The target is a TIGR02450 family Trp-rich protein.

Target sequence: MQSRAIRKLLHSKWTAQQVVDKQKHFIVTKLIEPECPDAPISEVEIEAVMTKRSRIISWRELDNPSHWKRGW

Starting antibody Fv, numbered sequentially along the heavy (H:) and light (L:) chains: VH: QVQLVQSGAEVKKPGASVKVSCKGSGYDFLDLAIHWVRQAPGQRLEWIGEIFLLDGVARYNQKFKGRVTLTVDISASTAYMELSSLRSEDTAVYYCARYEFGEEVREIWGQGTLVTVSS VL: DVVMTQSPLSLPVTPGEPASISCRSSQSLVSPFGLNSLNWYLQKPGQSPQLLIYGASNRASGVPDRFSGSGSGTDFTLKISRVEAEDVGVYYCMQMFQYPYTFGQGTKVEIK

Predicted starting complex, target first:
């Protein structure tokens, strides 16, 4: 059962540890609905502020300091 | 000052269970995960698993094959690790840890909990 | 599991001299974008581990600049430019590339 707390990811700010194509600062813009409706949300859409380009990641990846840090 | 404070040392017999607590001074839901690591005397550090605060989902090192259960009580700012069917080789210091993301990354560790399993 | 192998396992040092510790993984830890999920830790006698280096080369908060990390792929190095008495303890590398996360054997650094 997924808690209400997952929604706190929406609009959270993250910095990529490697800047690719001028994409350094990101905002979580969407929680991705799982294919199975009973499954917990595991993916988010994260959007680069500079380019407006988005990608889908597992939000658990944000807990790896080699890849991400919280905030700008 | 941010700390993780763990419950006290335990002495157990083989076959028993132990539950170690790890209390923070307030978990932020975007602190993402609490990790658990153990160290047997004279041995390397060994990752047990992690639990994500946002949804309570845990990931486990398969070495423990369902003997470990990780839980969290967000309102109490406390994470728990329960290890069942204890064996003498489970004698170790058990640590909890989490990353803290500020201007620079740091990792906050509990003080450790000695669990001794002896007949 | 990814096997992490450290050398040397014991490193007696003279204060003021440099020290170097090697860590090798059984498989590459590098992403296609050059990120290496490799941490270094120091465990001082009687203490919990403390994070020194993350992402192979980034110093954690409060870590003195005499500590530096380098390497990529399968081969990683921790260097201490001038060892101080407070640097005594066991140093571990750890990979966060794939589950289960794994540590090296440790390198015991002590004053000779």
């Amino acid at each position: 059962m997924q808690s209400r707390a997952i929604r706190k990811l929406l609009h959270s700010k993250w910095t990529a540890q490697q800047v690719v194509d001028k994409q350094k600062h990101f905002i979580v813009t969407k929680l991705i609905e799982p294919e199975c409706p009973d499954a917990p949300i595991s993916e988010v859409e994260i959007e680069a502020v500079m380019t407006k380009r988005s990608r889908i990641i597992s939000w658990r990846e944000l807990d790896n300091p080699s890849h991400w840090k919280r905030g700008w | 000052q941010v700390q993780l404070v763990q419950s006290g040392a335990e002495v157990k017999k083989p076959g028993a269970s132990v539950k170690v607590s790890c209390k923070g001074s307030g978990y932020d839901f975007l602190d993402l995960a609490i990790h658990w690591v153990r160290q047997a005397p004279g041995q390397r550090l060994e990752w047990i698993g992690e639990i994500f605060l946002l949804d309570g989902v845990a990931r486990y090192n398969q070495k423990f094959k369902g003997r470990v259960t990780l839980t969290v009580d967000i309102s109490a700012s406390t994470a728990y690790m329960e290890l069942s069917s204890l064996r003498s080789e489970d004698t170790a210091v058990y640590y909890c840890a989490r990353y803290e993301f500020g201007e620079e990354v740091r990792e906050i560790w509990g003080q450790g909990t000695l669990v001794t399993v002896s007949s | 599991d990814v096997v992490m192998t450290q050398s040397p396992l014991s490193l007696p040092v003279t204060p003021g001299e440099p020290a170097s510790i090697s860590c090798r993984s059984s498989q590459s830890l590098v992403s296609p974008f050059g990120l290496n999920s490799l941490n270094w830790y120091l465990q001082k006698p009687g203490q919990s581990p403390q994070l020194l280096i993350y992402g192979a080369s980034n110093r954690a908060s409060g870590v003195p600049d005499r500590f530096s990390g380098s390497g990529s792929g399968t081969d990683f190095t921790l260097k201490i430019s001038r060892v101080e008495a407070e640097d005594v303890g066991v140093y571990y590398c750890m990979q966060m590339f794939q589950y289960p996360y794994t540590f090296g054997q440790g390198t015991k650094v002590e004053i000779k």

All structures and binding effects described here are computed, not measured.

## Round 1: L:S37Y

The L:S37Y variant is predicted to perform on par with the template, the best design so far, which remains the starting Fv. In CDR-L1, L:Ser37 hydrogen-bonds to target His67. Tyrosine keeps a bond to that residue and adds packing against target Ser66 and His67, so the larger side chain seems to fit without bringing a benefit.

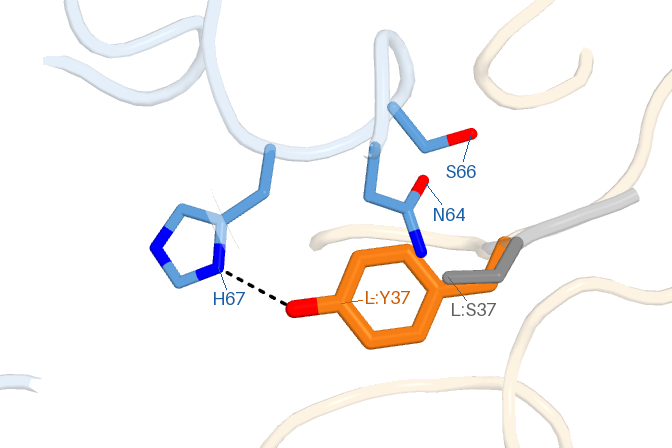
L:S37Y, with the old side chain in gray, the new one in orange, and target Asn64, Ser66 and His67 in blue. Dashes in these pictures mark polar contacts in a single prediction; the description keeps to bonds found in a majority of the models.

## Round 2: L:G55T

Carrying L:G55T, the Fv is expected to bind more weakly than the template. L:Gly55 in CDR-L2 makes a backbone hydrogen bond with target Ser66, whereas the threonine variant cannot be placed reliably. A branched side chain may crowd this close approach, and glycine stays.

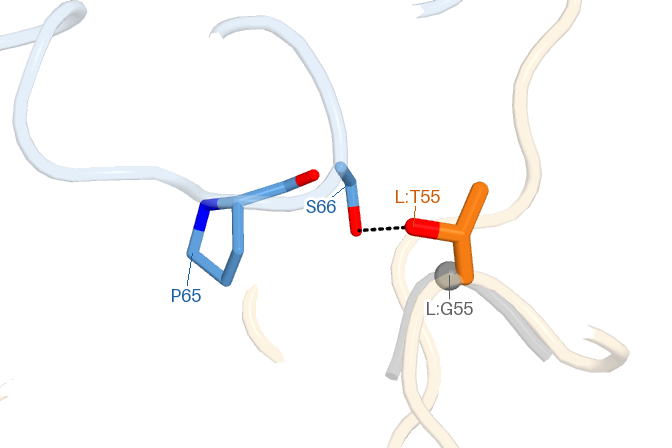
L:G55T beside target Pro65 and Ser66.

## Round 3: H:L54K

According to the prediction, the H:L54K variant binds worse than the template. H:Leu54 in CDR-H2 lies against target Ala5, Ile6, Leu9 and Trp59 and forms a backbone hydrogen bond with Ser3. The lysine variant has no dependable pose, but a charge plausibly suits this nonpolar patch poorly. The change is dropped.

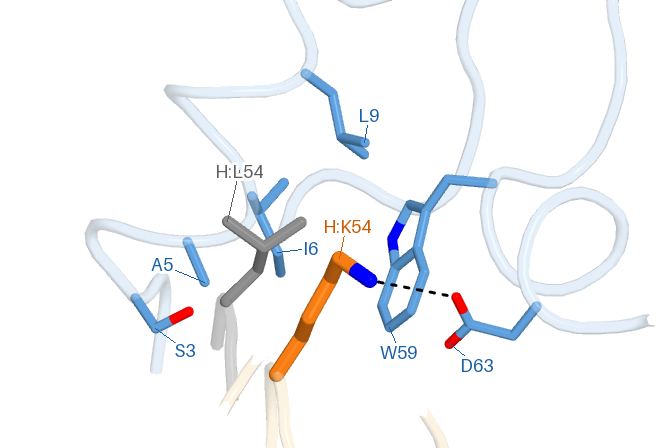
H:L54K with target Ser3, Ala5, Ile6, Leu9 and Trp59.

## Round 4: H:V57Q

In computed terms, H:V57Q is a neutral change. H:Val57 in CDR-H2 rests against target Arg60, which glutamine only grazes. That packing therefore appears to contribute little, and the template is kept.

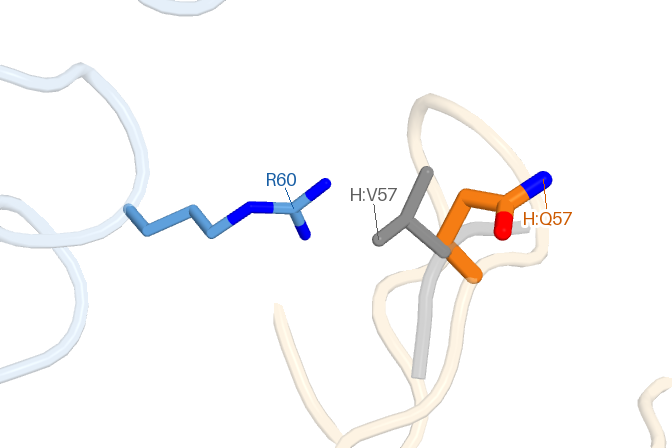
H:V57Q next to target Arg60.

## Round 5: H:L54W

H:L54W is predicted to leave the Fv far less able to bind the target. Leucine's fit against target Ala5, Ile6, Leu9 and Trp59 gives way to an uncertain binding mode. Tryptophan is hydrophobic but much bulkier, so together with the lysine result this suggests that both size and polarity matter here. Leucine is retained.

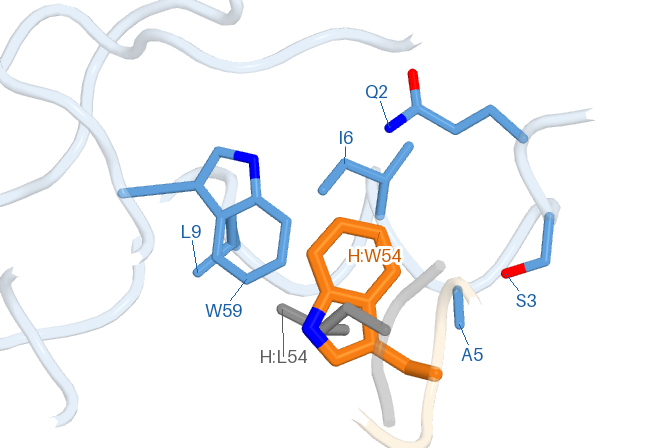
H:L54W laid onto the template's pose, with target Ala5, Ile6, Leu9 and Trp59.

## Round 6: H:F52Q

With H:F52Q, modelled engagement of the target wanes sharply. The ring of H:Phe52 in CDR-H2 packs against target Trp59 and Arg60, both helical residues with flat groups that suit an aromatic partner. No trustworthy pose emerges with glutamine, which probably cannot replace that broad nonpolar face. The template stands.

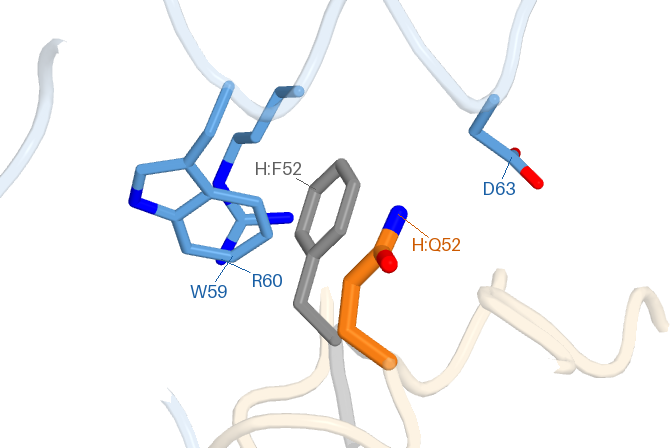
H:F52Q with target Trp59, Arg60 and Asp63.

## Round 7: H:L32H

The H:L32H variant is predicted to perform far worse than the template and is set aside. H:Leu32 in CDR-H1 nestles against target Trp14, Leu62 and Asp63. The contacts of histidine cannot be assigned with confidence, but a rigid, polar ring is likely a poor match for the tryptophan and leucine it would face.

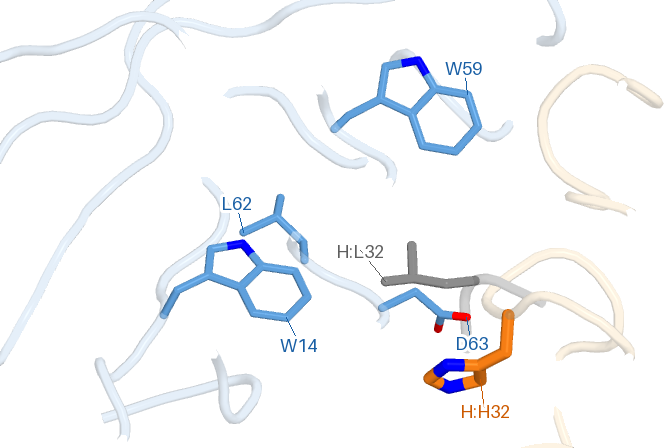
H:L32H among target Trp14, Trp59, Leu62 and Asp63.

## Round 8: H:F101K

Carrying H:F101K, the Fv is expected to be a stronger binder, and it becomes the template. H:Phe101 in CDR-H3 packs against target Pro65, Lys69 and Arg70. Lysine keeps the Pro65 contact and reaches target Asp63, packing against it, forming a salt bridge and hydrogen-bonding to its backbone. A main-chain hydrogen bond with target Arg70 also appears, and H:Val105 gains contact with target Lys69. The improvement may reflect a flexible side chain fitting better, although this round cannot separate fit from charge.

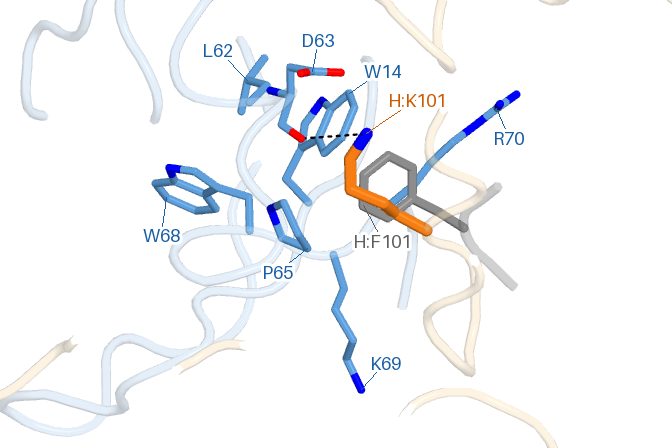
H:F101K with target Asp63, Pro65, Lys69 and Arg70.

## Round 9: H:K101G

The prediction has the H:K101G variant binding worse than the new template. Glycine gives up the contacts with target Asp63 and Pro65 and only brushes Arg70. H:Leu30 gains a backbone hydrogen bond with target Arg70 and L:Leu35 reaches target Gln17, but these apparently do not offset the missing side chain. Lysine stays.

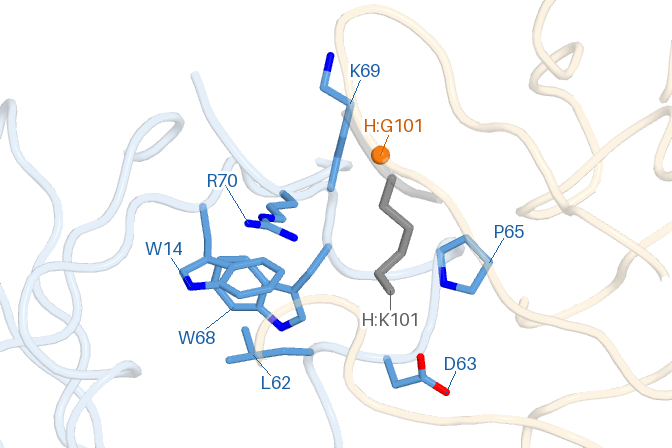
H:K101G near target Asp63, Pro65 and Arg70.

## Round 10: H:A33R

H:A33R amounts to a large predicted setback. H:Ala33 in CDR-H1 makes a backbone hydrogen bond with target Asp63, and the arginine variant yields no reliable complex. Although an acidic partner is close, there may be too little room for so long a side chain. Alanine is kept.

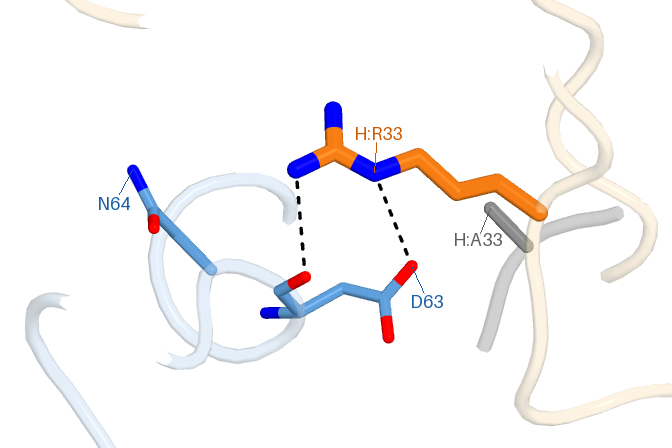
H:A33R beside target Asp63 and Asn64.

## Round 11: H:K101L

H:K101L is expected to leave the Fv about as able to bind as the template, which keeps its lysine. Leucine loses the salt bridge and hydrogen bond to target Asp63, yet preserves the packing against Asp63 and Pro65 and the main-chain bond with Arg70. These shared contacts, more than charge, seem to distinguish lysine and leucine from phenylalanine and glycine.

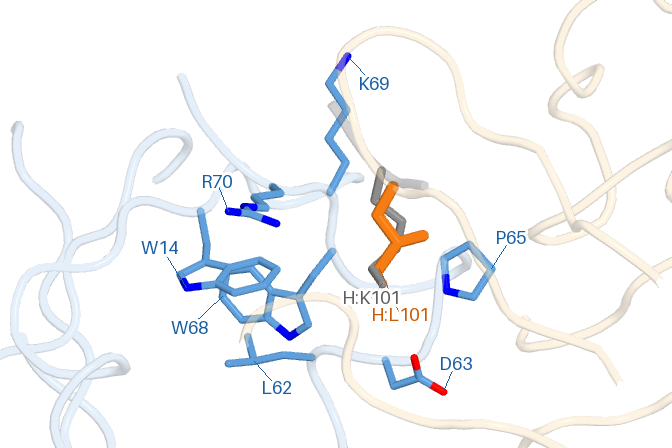
H:K101L with target Asp63, Pro65 and Arg70.

## Round 12: L:F33Y

With L:F33Y, predicted engagement of the target intensifies greatly, and the change joins H:F101K in the template. L:Phe33 in CDR-L1 contacts target Val20, while tyrosine lies against Arg55 on a target strand. Elsewhere, H:Leu32 gains contact with target Trp59, H:Val57 meets target Pro40, and L:Ser37 hydrogen-bonds to target Asn64. The more polar ring may suit the arginine, and gains on both chains suggest that the whole Fv settles more snugly.

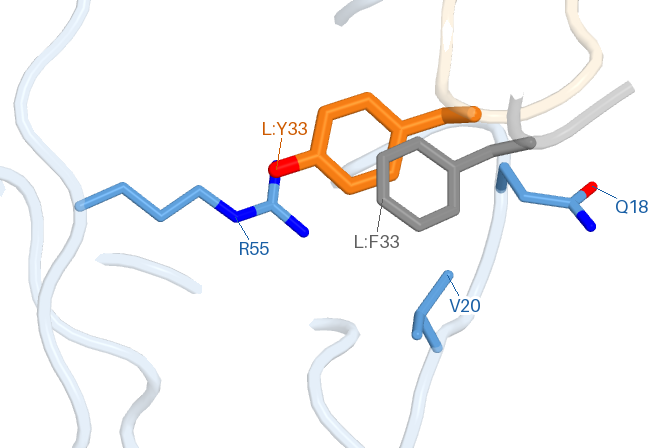
L:F33Y with target Gln18, Val20 and Arg55.

## Round 13: H:F52H

The H:F52H variant is computed to perform far worse than the template and is not carried forward. Phenylalanine covers target Trp59 and Arg60, but with histidine the pose is unresolved. Considered alongside glutamine, this implies a need for a large nonpolar surface that a smaller, polar aromatic ring does not supply.

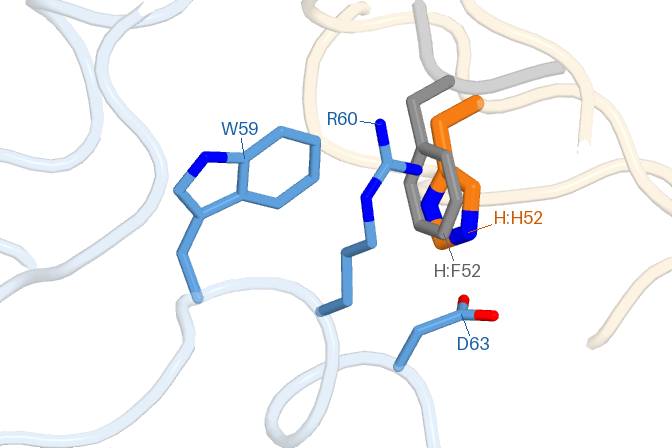
H:F52H beside target Trp59, Arg60 and Asp63.

## Round 14: L:L35Q

Carrying L:L35Q, the Fv is modelled as a stronger binder, and the change enters the template. L:Leu35 in CDR-L1 touches target Gln17, Gln18 and His67. Glutamine trades Gln17 for target Ser66, while H:Val105 loses contact with target Pro65. An amide plausibly suits these polar loop residues better, though no new hydrogen bond appears to account for the gain.

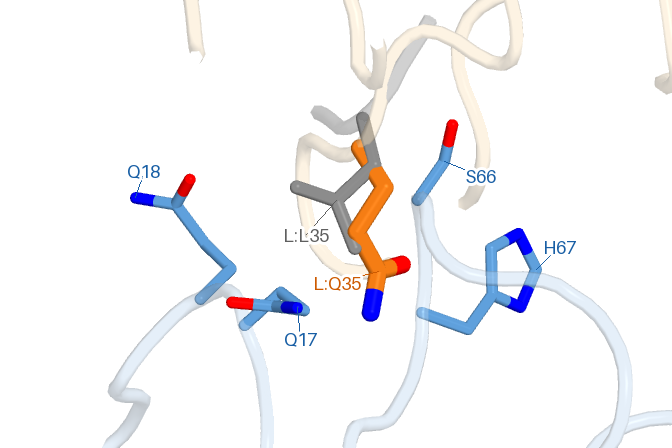
L:L35Q among target Gln17, Gln18, Ser66 and His67.

## Round 15: H:L32D

According to the prediction, the H:L32D variant binds far worse than the template. Leucine's packing against target Trp14, Trp59, Leu62 and Asp63 disappears. Aspartate forms a salt bridge with target Arg70 but sits near the like-charged Asp63.

The surroundings also shift. H:Asp28 loses its salt bridge to target Arg70, and H:Phe29 leaves target Ala5 and Lys8 for Arg70. H:Asp31 meets target Trp14, and H:Lys101 recovers a salt bridge to target Asp63 that the current template lacks. Lost hydrophobic contact and charge repulsion probably outweigh these additions, and leucine stays.

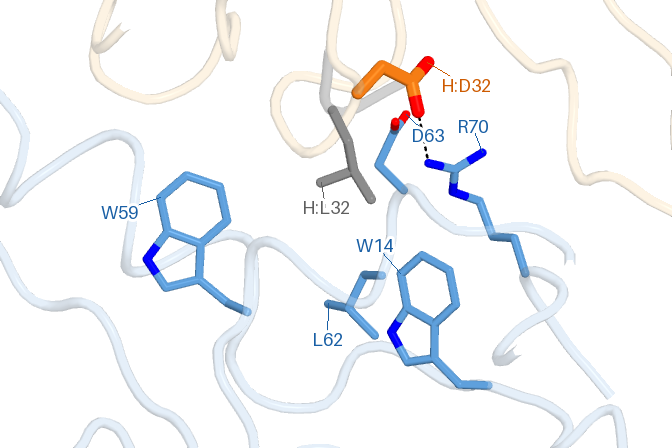
H:L32D with target Trp14, Trp59, Leu62, Asp63 and Arg70.

## Round 16: L:Y33H

L:Y33H comes out as a neutral change in the prediction, so tyrosine is kept. L:Tyr33 now contacts both target Val20 and Arg55, and histidine retains only Arg55. A polar ring against that arginine may be what matters, since phenylalanine contacts Val20 instead and fares much worse than tyrosine.

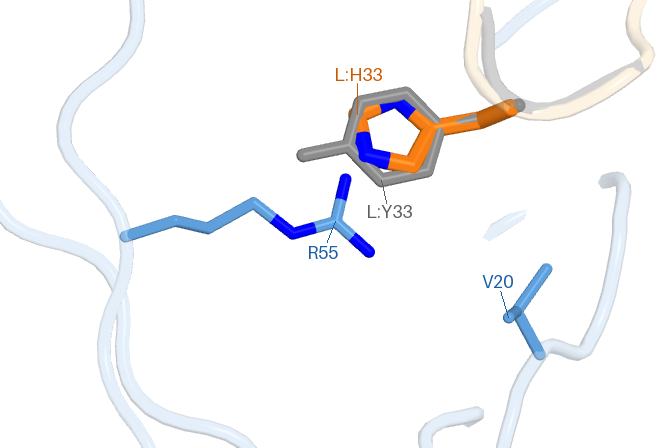
L:Y33H beside target Val20 and Arg55.

## Round 17: H:G102D

H:G102D is predicted to leave the Fv's ability to bind essentially unchanged. H:Gly102 in CDR-H3 makes only glancing contact with target Lys69 and Arg70. Aspartate adds a salt bridge to Arg70, and H:Leu54 regains its backbone hydrogen bond with target Ser3. The extra charge pair may add little because H:Asp28 already engages that arginine. The change is not adopted.

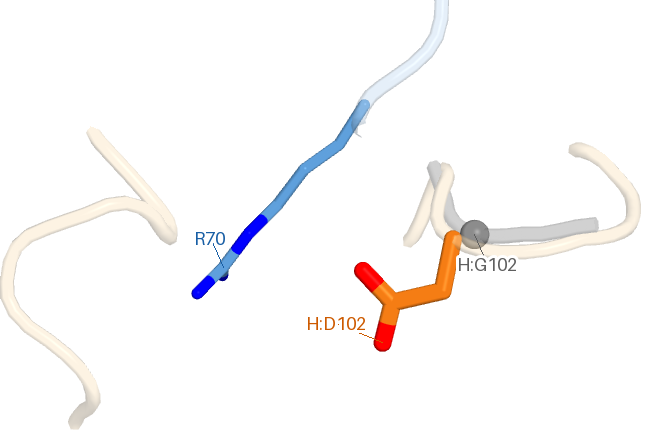
H:G102D next to target Arg70.

## Final design and target preferences

The best design carries H:F101K, L:F33Y and L:L35Q. It is predicted to bind far better than the starting Fv, and its interface is modelled with confidence.

Final sequence: VH: QVQLVQSGAEVKKPGASVKVSCKGSGYDFLDLAIHWVRQAPGQRLEWIGEIFLLDGVARYNQKFKGRVTLTVDISASTAYMELSSLRSEDTAVYYCARYEKGEEVREIWGQGTLVTVSS VL: DVVMTQSPLSLPVTPGEPASISCRSSQSLVSPYGQNSLNWYLQKPGQSPQLLIYGASNRASGVPDRFSGSGSGTDFTLKISRVEAEDVGVYYCMQMFQYPYTFGQGTKVEIK

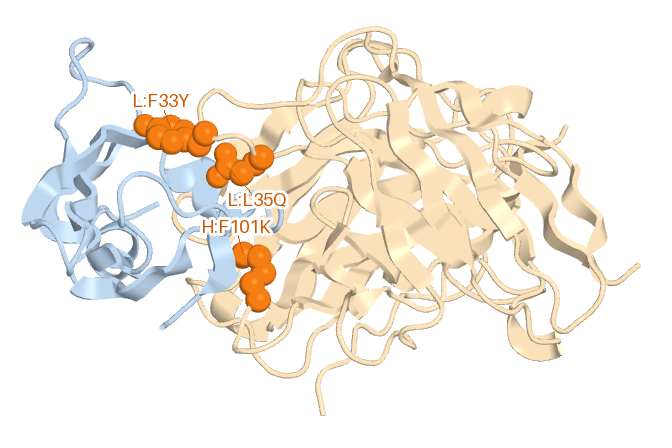
The final complex, with the target in pale blue, the binder in pale orange, and side chains that differ from the start as orange spheres.

The predictions favor a hydrophobic heavy-chain core around target Trp59. H:Leu32 also covers target Trp14 and Leu62, H:Phe52 lies against target Arg60, and H:Leu54 meets target Ala5, Ile6 and Leu9. Every polar or charged replacement tried at these positions weakens predicted binding, as does tryptophan at H:54. Small residues are favored at H:Ala33 and L:Gly55, which make backbone hydrogen bonds with target Asp63 and Ser66, respectively.

At H:101, the preference is for a non-aromatic side chain long enough to pack against target Asp63 and Pro65, with lysine and leucine serving about equally. In CDR-L1, the predictions favor polar groups: tyrosine or histidine at L:33 against target Arg55, and glutamine at L:35 among target Gln18, Ser66 and His67.

Extra contacts at L:37 and H:102 bring no clear computed gain, and H:57 accepts either valine or glutamine. The changes to avoid, on these predictions, are polarity or excess bulk in the hydrophobic core, larger side chains at H:33 and L:55, loss of the side chain at H:101, and an acidic residue at H:32 beside target Asp63.